# Nanobody binding to an archaeal HypC/HybG/HupF family hydrogenase formation chaperone

Target chaperone: MCIAVPVRIERIENDGINALVDYGGLKKKVSIILVKDRVKVNDYIIVHAGAAIEKIDQDEARERLALFKQLLEEK

Starting nanobody, numbered sequentially along its chain: EVQLQASGGGLVQAGGSLRLSCAASGRTLSITVTAWFRQAPGKEREFVTAIHRYLDITSYTDSVKGRFTISRDNAKNTVYLEMNSLKPEDTAVYYCATWVYNPDAEDPYASVLKYWGQGTQVTVSS

Modelled complex:
């Protein structure tokens, strides 16, 4: 089951190759080495196996997150 | 535990080519990203290139784009760095390193940069 839930970069570590992301309210450390030149704090990314693989447009990220929240809240 | 062995360095004339290898052993299924870094005399260690363990996704520092190619052979647990059109400024000790899952946390979304190979010297003469 592959879930492509966007996560937000909260902070980029001083090394420029690791980031702290907000993952459902939890803070997680992920590698951003594969996208390091293309991402900044507050960007949304897709993470696979502990590594950022793609930057997601802000509007698309918010749309996906709103859909996931709606699905979790429905009975 | 993961052990990394980098090899393939040497002396080459400017314009020449070298192929570096980073062979992994141990708990290799925990590896998520493999990267090459280099450190020239008197400089800080710098990122060169990286490849995802499973997806065909790579990253290169600007100074090597078009000249260096990273690839992998997961059956051999080995990552390669093909270096072409070498320049004297590519002279450095090259290190491979890996991010791995944190197995104690059982968190498939998080990884840490943890394992480093010994360096292999690349010297490019003019």

Every structure and binding outcome described here was predicted by computation, not measured.

## Polar contacts of CDR2 and CDR3

The first variant changed binder His52 to Trp. This CDR2 histidine lay against target Leu34 and hydrogen-bonded to the backbone of target His48. The variant was predicted to bind far less avidly than the reference (the best design so far, here the starting nanobody). It could not be docked reliably. The larger indole probably did not fit the space occupied by histidine.

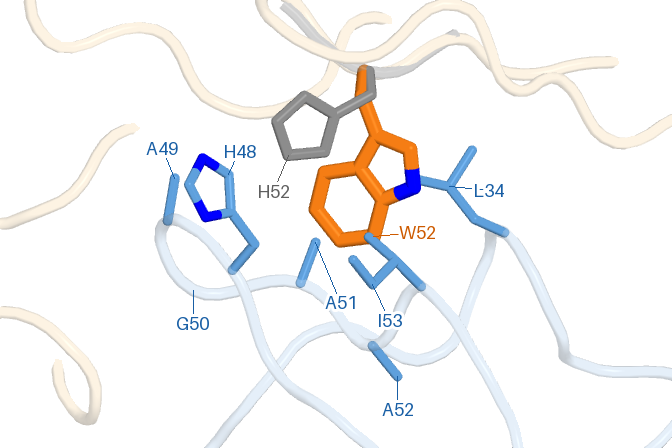
His52 to Trp, overlaid on the reference pose near target Leu34, His48 and Ile53, with the old side chain gray, the new one orange and target residues blue. Only one of the repeated predictions is pictured each time, with dashes for its possible hydrogen bonds; a bond that most other predictions lack is treated as absent in the text.

In CDR3, binder Asp107 to Asn altered a residue that rested on target Lys28 and formed a salt bridge with it. With this mutation, predicted affinity fell, and the binding pose became uncertain. Asparagine is similar in size but neutral, which suggested that the charge pairing mattered.

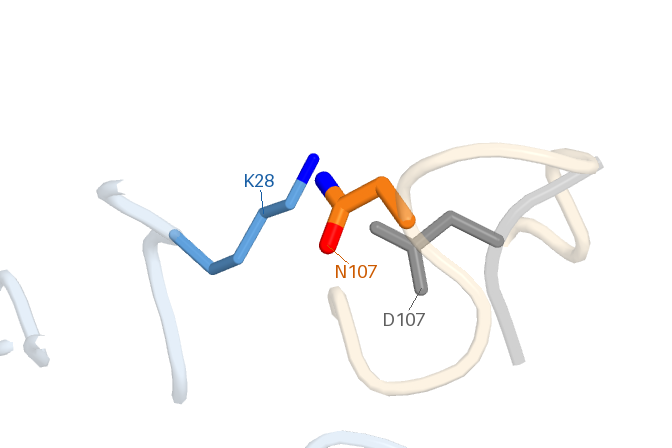
Asp107 to Asn beside target Lys28.

Binder His52 to Asp and Asp107 to Gln were then combined, changing the contacts with target Leu34, His48 and Lys28. The pair probably left the binder holding less tightly, according to the prediction, and no dependable pose emerged. Glutamine lacks the charge for a salt bridge, and aspartate would put a charge beside a leucine, but their effects could not be separated.

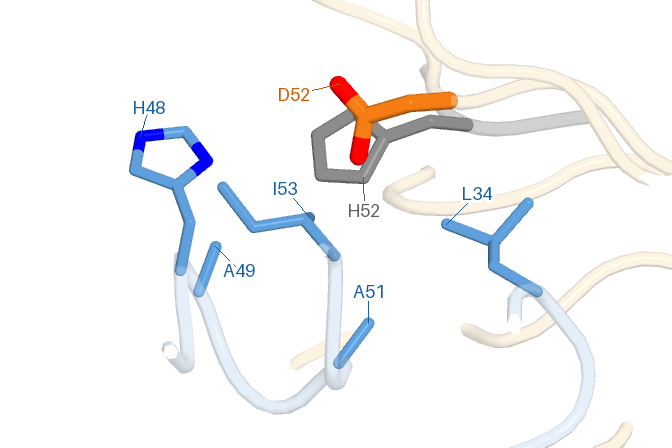
His52 to Asp near target Leu34, His48 and Ile53.

Binder Ser59 to Pro replaced a CDR2 residue that touched target Leu34 and hydrogen-bonded to the backbone of target Ile33. The variant lost affinity in the model, and its placement on the target was unclear. Proline cannot donate a hydrogen bond and restricts the backbone, so it may have distorted this stretch of the binder.

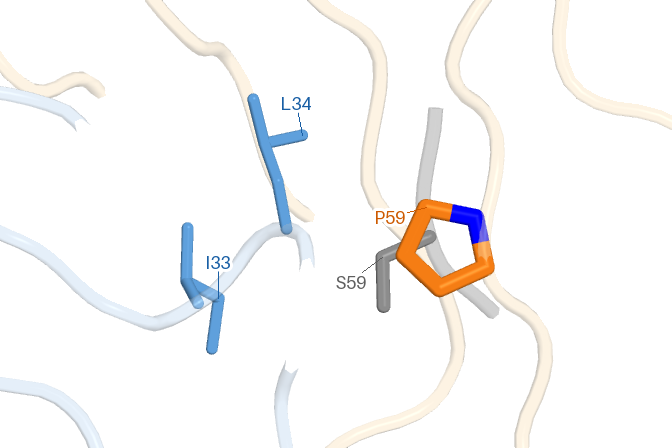
Ser59 to Pro next to target Ile33 and Leu34.

## The target's Ile17 and Ala49 loops

Binder Leu113 to Arg changed a CDR3 residue that only grazed target Ile17. This binder was expected to bind more avidly than the reference, and it became the new reference. The arginine made no lasting contact with the target. Elsewhere, binder Thr32 gained a hydrogen bond to the target Ala49 backbone, binder Val33 reached target Ile33, and binder Tyr101 reached target Gly50, while binder Phe37 lost touch with target Ile17. The benefit was probably indirect, perhaps through a shift in how the loops settled.

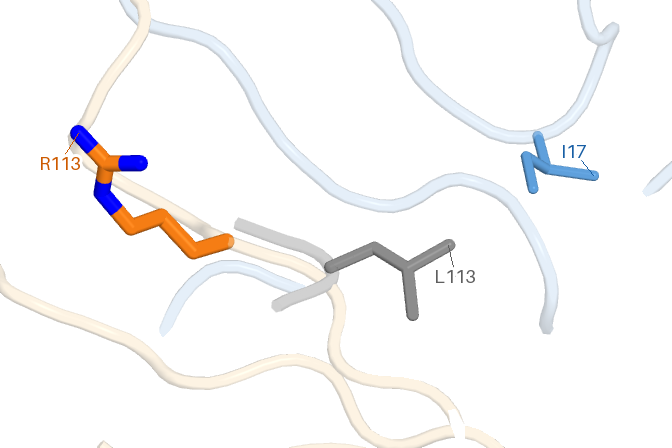
Leu113 to Arg near target Ile17.

The next variant paired binder Thr32 to Asp with Tyr101 to Leu. Thr32, in CDR1, touched target Ala49 and hydrogen-bonded to its backbone, while Tyr101, in CDR3, covered target Ala49 and Gly50. With both mutations, computed affinity dropped steeply and no reliable pose was found. A carboxylate against this small, uncharged loop or the loss of the flat ring could each have been responsible.

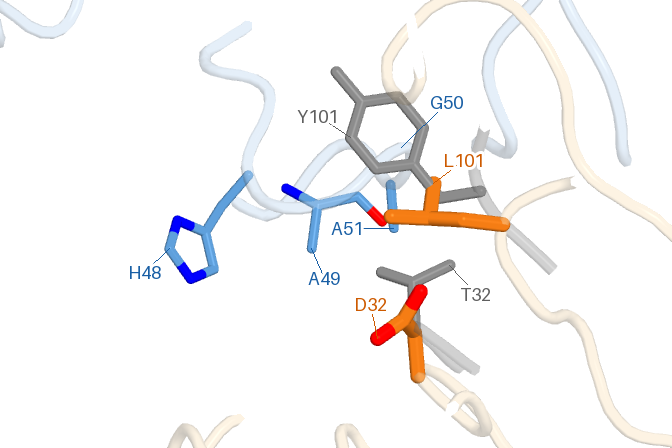
Thr32 to Asp and Tyr101 to Leu around target His48, Ala49, Gly50 and Ala51.

## Around target Leu34

Binder Ser59 to His was tried next. In the current reference, the serine touched only target Leu34. The mutation was predicted to leave binding about as tight as before. Histidine kept that contact, leaned on target Lys36 and hydrogen-bonded to its backbone. There was evidently room for a larger residue, but the added contacts brought no clear gain, and the reference stayed.

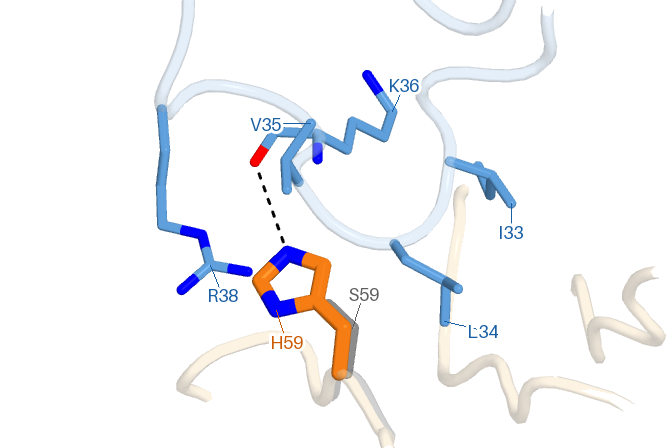
Ser59 to His with target Leu34, Lys36 and Arg38.

Binder Ser59 to Asp placed a negative charge at the same contact with target Leu34. This variant lost predicted affinity. Aspartate still touched Leu34 and even formed a salt bridge with target Arg38. Stripping water from a carboxylate beside a hydrophobic residue may have cost more than the bridge returned.

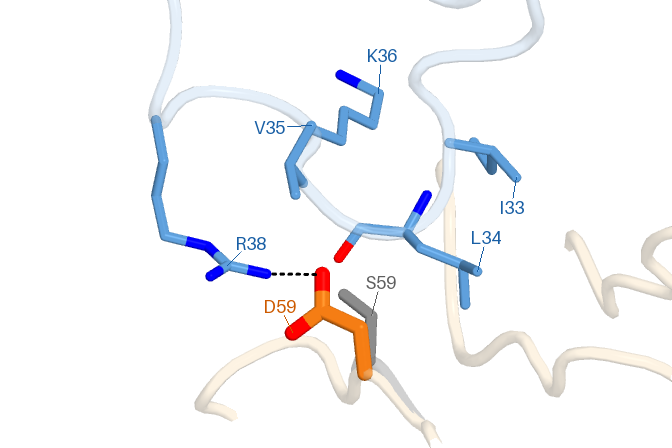
Ser59 to Asp with target Leu34, Lys36 and Arg38.

Binder Ile57 to Leu and Ser59 to Ala were made together in CDR2. Both original residues touched target Leu34, and Ile57 also met target Ile53. The double mutant was expected to bind less avidly than the reference. The new side chains kept the same partners, so the contacts did not explain the loss or assign it to either mutation.

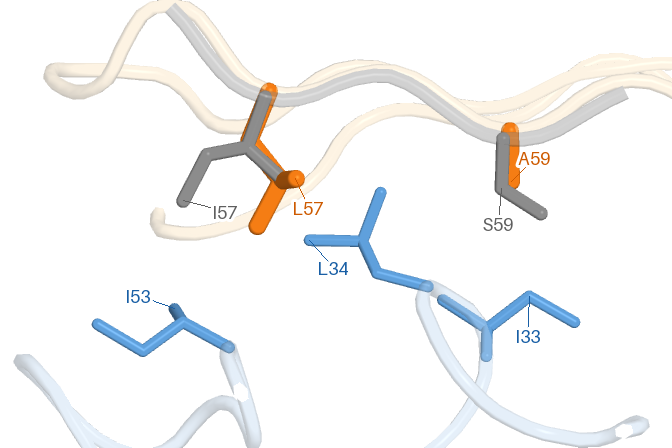
Ile57 to Leu and Ser59 to Ala against target Ile33, Leu34 and Ile53.

Binder Ile57 to Leu was also tested alone, at the same contact with target Leu34 and Ile53. Modelled affinity fell again. Leucine still reached both residues, so its different branching may have fitted less well. This mutation could account for the preceding loss, leaving the effect of Ala59 unresolved.

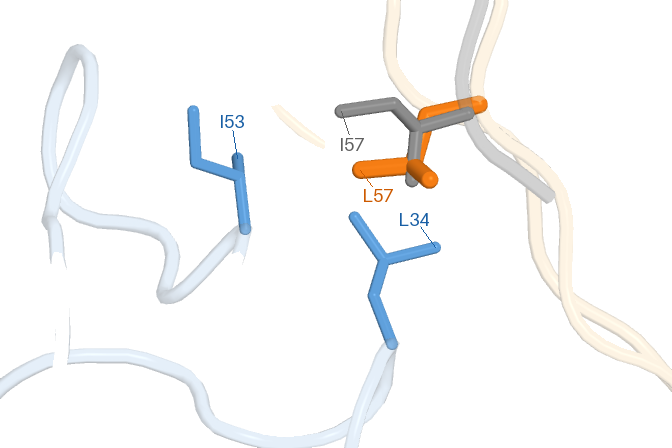
Ile57 to Leu between target Leu34 and Ile53.

Binder Ser59 to Lys put a long, positive side chain where serine touched target Leu34. In the prediction, the binder held on about as tightly. Like histidine, lysine contacted target Leu34 and Lys36 and hydrogen-bonded to the Lys36 backbone. It also lay near the like charge of target Arg38, which may have offset any benefit.

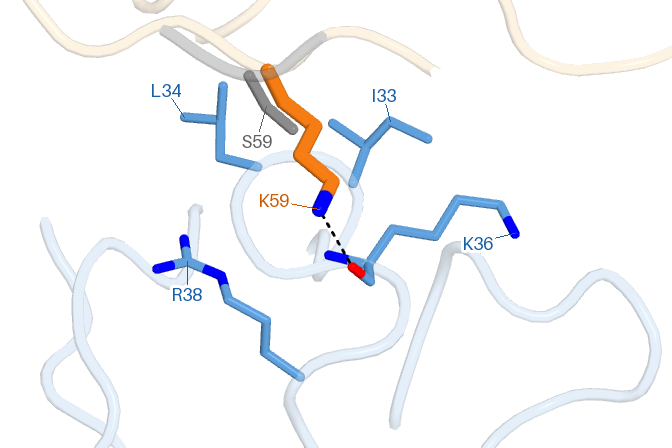
Ser59 to Lys with target Leu34, Lys36 and Arg38.

In CDR1, binder Val33 to Tyr enlarged a residue nestled against target Ile33 and Leu34. The variant suffered a large loss of predicted affinity and could not be placed with confidence. The ring was probably too bulky for a hydrophobic site that valine already filled.

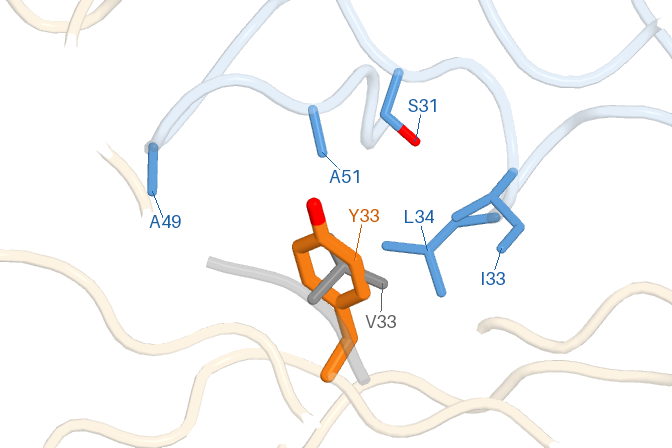
Val33 to Tyr near target Ser31, Ile33, Leu34 and Ala49.

Binder Ser59 to His was then combined with Ser111 to Phe. Ser59 touched target Leu34, while Ser111, in CDR3, hydrogen-bonded to the backbone of target Lys29. This binder was predicted to bind more avidly, and both mutations entered the reference. His59 contacted target Leu34, Lys36 and Arg38 and bonded to the Lys36 backbone. Phe111 traded the serine's hydrogen bond for packing against target Lys28 and Val30, and binder Phe37 regained target Ile17.

Because His59 alone had made little difference, the gain probably came from Phe111, alone or in concert with it. An aromatic ring is well suited to covering a valine and the hydrocarbon stem of a lysine.

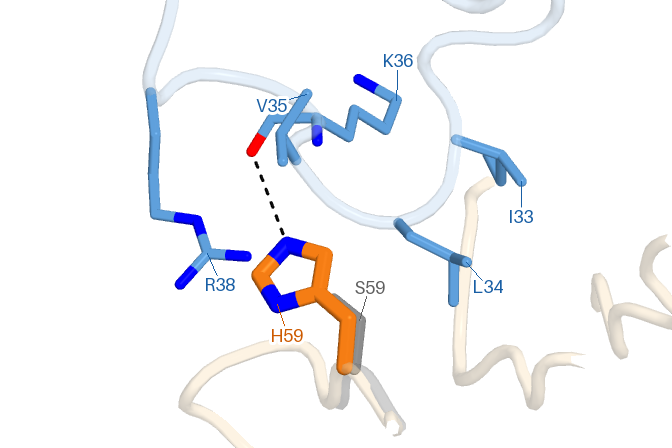
Ser59 to His in the double mutant, with target Leu34, Lys36 and Arg38.

## CDR3 and the interface rim

Binder Tyr101 to Arg replaced the ring lying over target Ala49 and Gly50. With arginine there, computed affinity fell sharply. The new side chain touched only Ala49. Binder Thr32 also lost its hydrogen bond to the target Ala49 backbone, and binder Tyr109 came away from target Lys29. A flexible, charged chain apparently could not replace a flat ring on this loop.

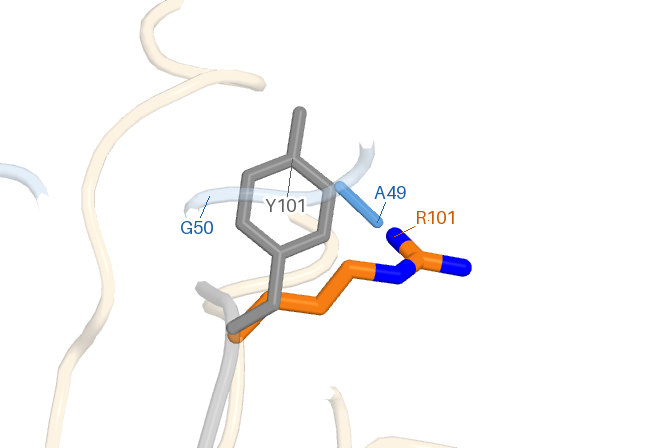
Tyr101 to Arg over target Ala49 and Gly50.

Binder Tyr101 to Trp put a larger ring at that same contact with target Ala49 and Gly50. The mutation left predicted binding about as tight. Tryptophan covered both residues, suggesting that an aromatic face mattered more than the tyrosine hydroxyl. The reference kept tyrosine.

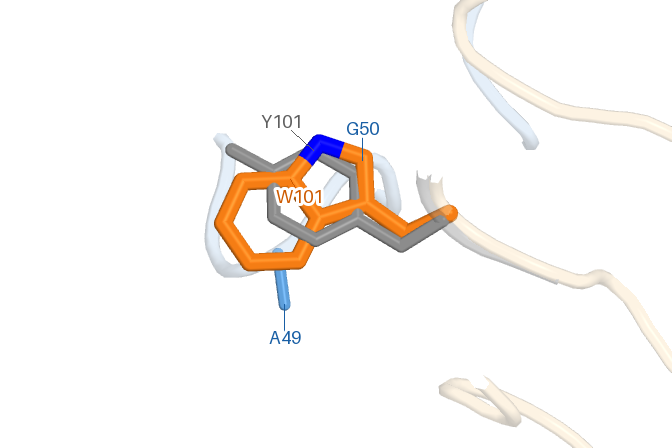
Tyr101 to Trp over target Ala49 and Gly50.

Binder Tyr109 to Asn shortened a CDR3 residue that hydrogen-bonded to target Arg11 and rested on target Leu20 and Lys29. The variant roughly kept its affinity in the model. Asparagine merely brushed Lys29, so the tyrosine's contacts seemed to contribute little overall.

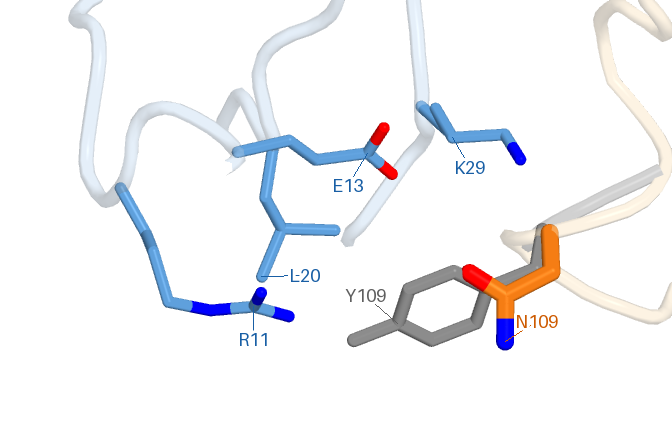
Tyr109 to Asn near target Arg11, Leu20 and Lys29.

Binder Lys114 to Leu changed a CDR3 residue that lay against target Ile17. The resulting binder was expected to bind more avidly than the reference, which it replaced. Leucine made only glancing contact with target Ile17 and Asn18, so added packing did not explain the gain. Removing a charge from beside the isoleucine may have helped, as might a change in loop shape.

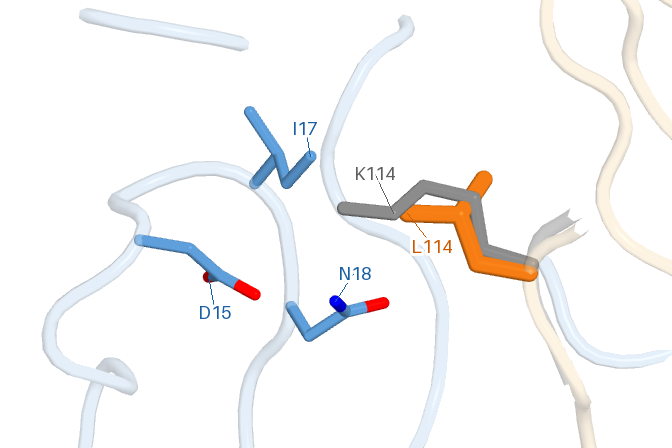
Lys114 to Leu near target Asp15, Ile17 and Asn18.

Back in CDR2, binder Ile57 to His altered the contact with target Leu34 and Ile53. With this mutation, predicted affinity held roughly steady, and isoleucine was retained. Histidine touched only Ile53, while binder His52 recovered a hydrogen bond to the target His48 backbone, possibly compensating. Given the loss with leucine, hydrophobicity alone did not seem to determine what suited this position.

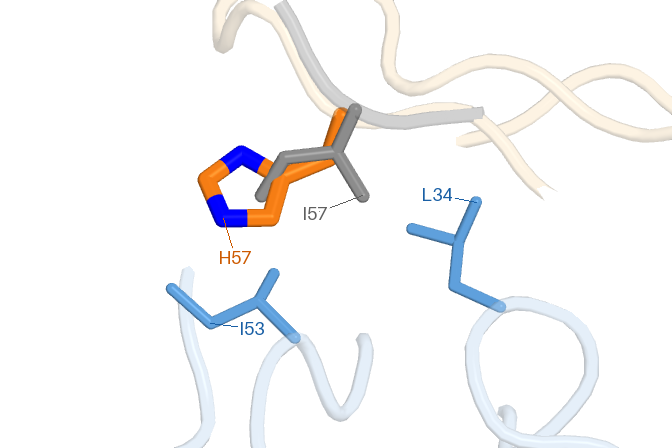
Ile57 to His near target Leu34 and Ile53.

Binder Tyr109 to Glu put an acid in place of the ring contacting target Arg11, Leu20 and Lys29. The model left the binder attached about as tightly, and the reference was unchanged. Glutamate formed a salt bridge with target Lys29 but sat near the negative charge of target Glu13, and binder Pro108 gained contact with target Lys27. These effects may have balanced, though the asparagine result suggested that the position was simply tolerant.

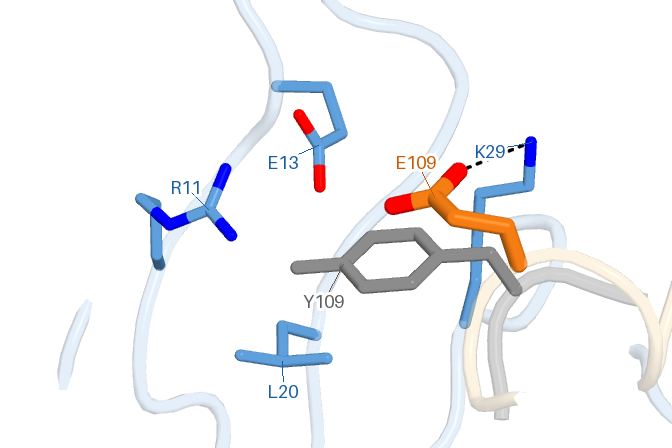
Tyr109 to Glu among target Arg11, Glu13, Leu20 and Lys29.

## The whole interface

The best design carried Ser59 to His, Ser111 to Phe, Leu113 to Arg and Lys114 to Leu. It was predicted to bind far more tightly than the starting nanobody, with a confidently modelled interface.

Final sequence: EVQLQASGGGLVQAGGSLRLSCAASGRTLSITVTAWFRQAPGKEREFVTAIHRYLDITHYTDSVKGRFTISRDNAKNTVYLEMNSLKPEDTAVYYCATWVYNPDAEDPYAFVRLYWGQGTQVTVSS

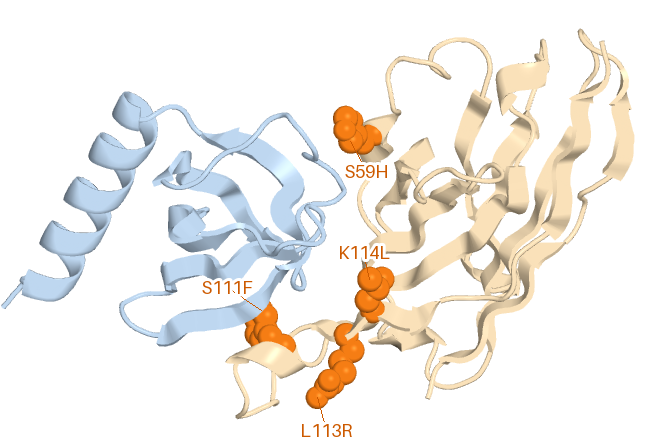
The final complex, with the target pale blue, the binder pale orange and the side chains that differ from the start shown as orange spheres.

The predictions favored a closely fitted, largely hydrophobic surface over target Ile33, Leu34 and Ile53, supplied by binder Val33, Phe37, Phe47, Ala50, His52, Leu55 and Ile57. Binder Trp99, which was never varied, packed against target Ile17 and Ile33 and hydrogen-bonded to target Asn18 and Ser31. The target's Ala49 and Gly50 loop favored an aromatic residue at binder position 101, with Thr32 bonding to the loop's backbone. Target Lys28 and Val30 appeared to suit a ring at binder position 111, and the starting design favored an acid at 107.

Near target Ile17, the predictions preferred binder Arg113 and Leu114, although neither made substantial direct contact. Binder position 109 accepted tyrosine, asparagine or glutamate, and position 59 accepted serine, histidine or lysine. The changes to avoid, by these predictions, were bulky rings at binder positions 33 and 52, leucine at 57, proline or aspartate at 59, and arginine at 101. A new salt bridge or hydrogen bond was not by itself enough to raise predicted affinity.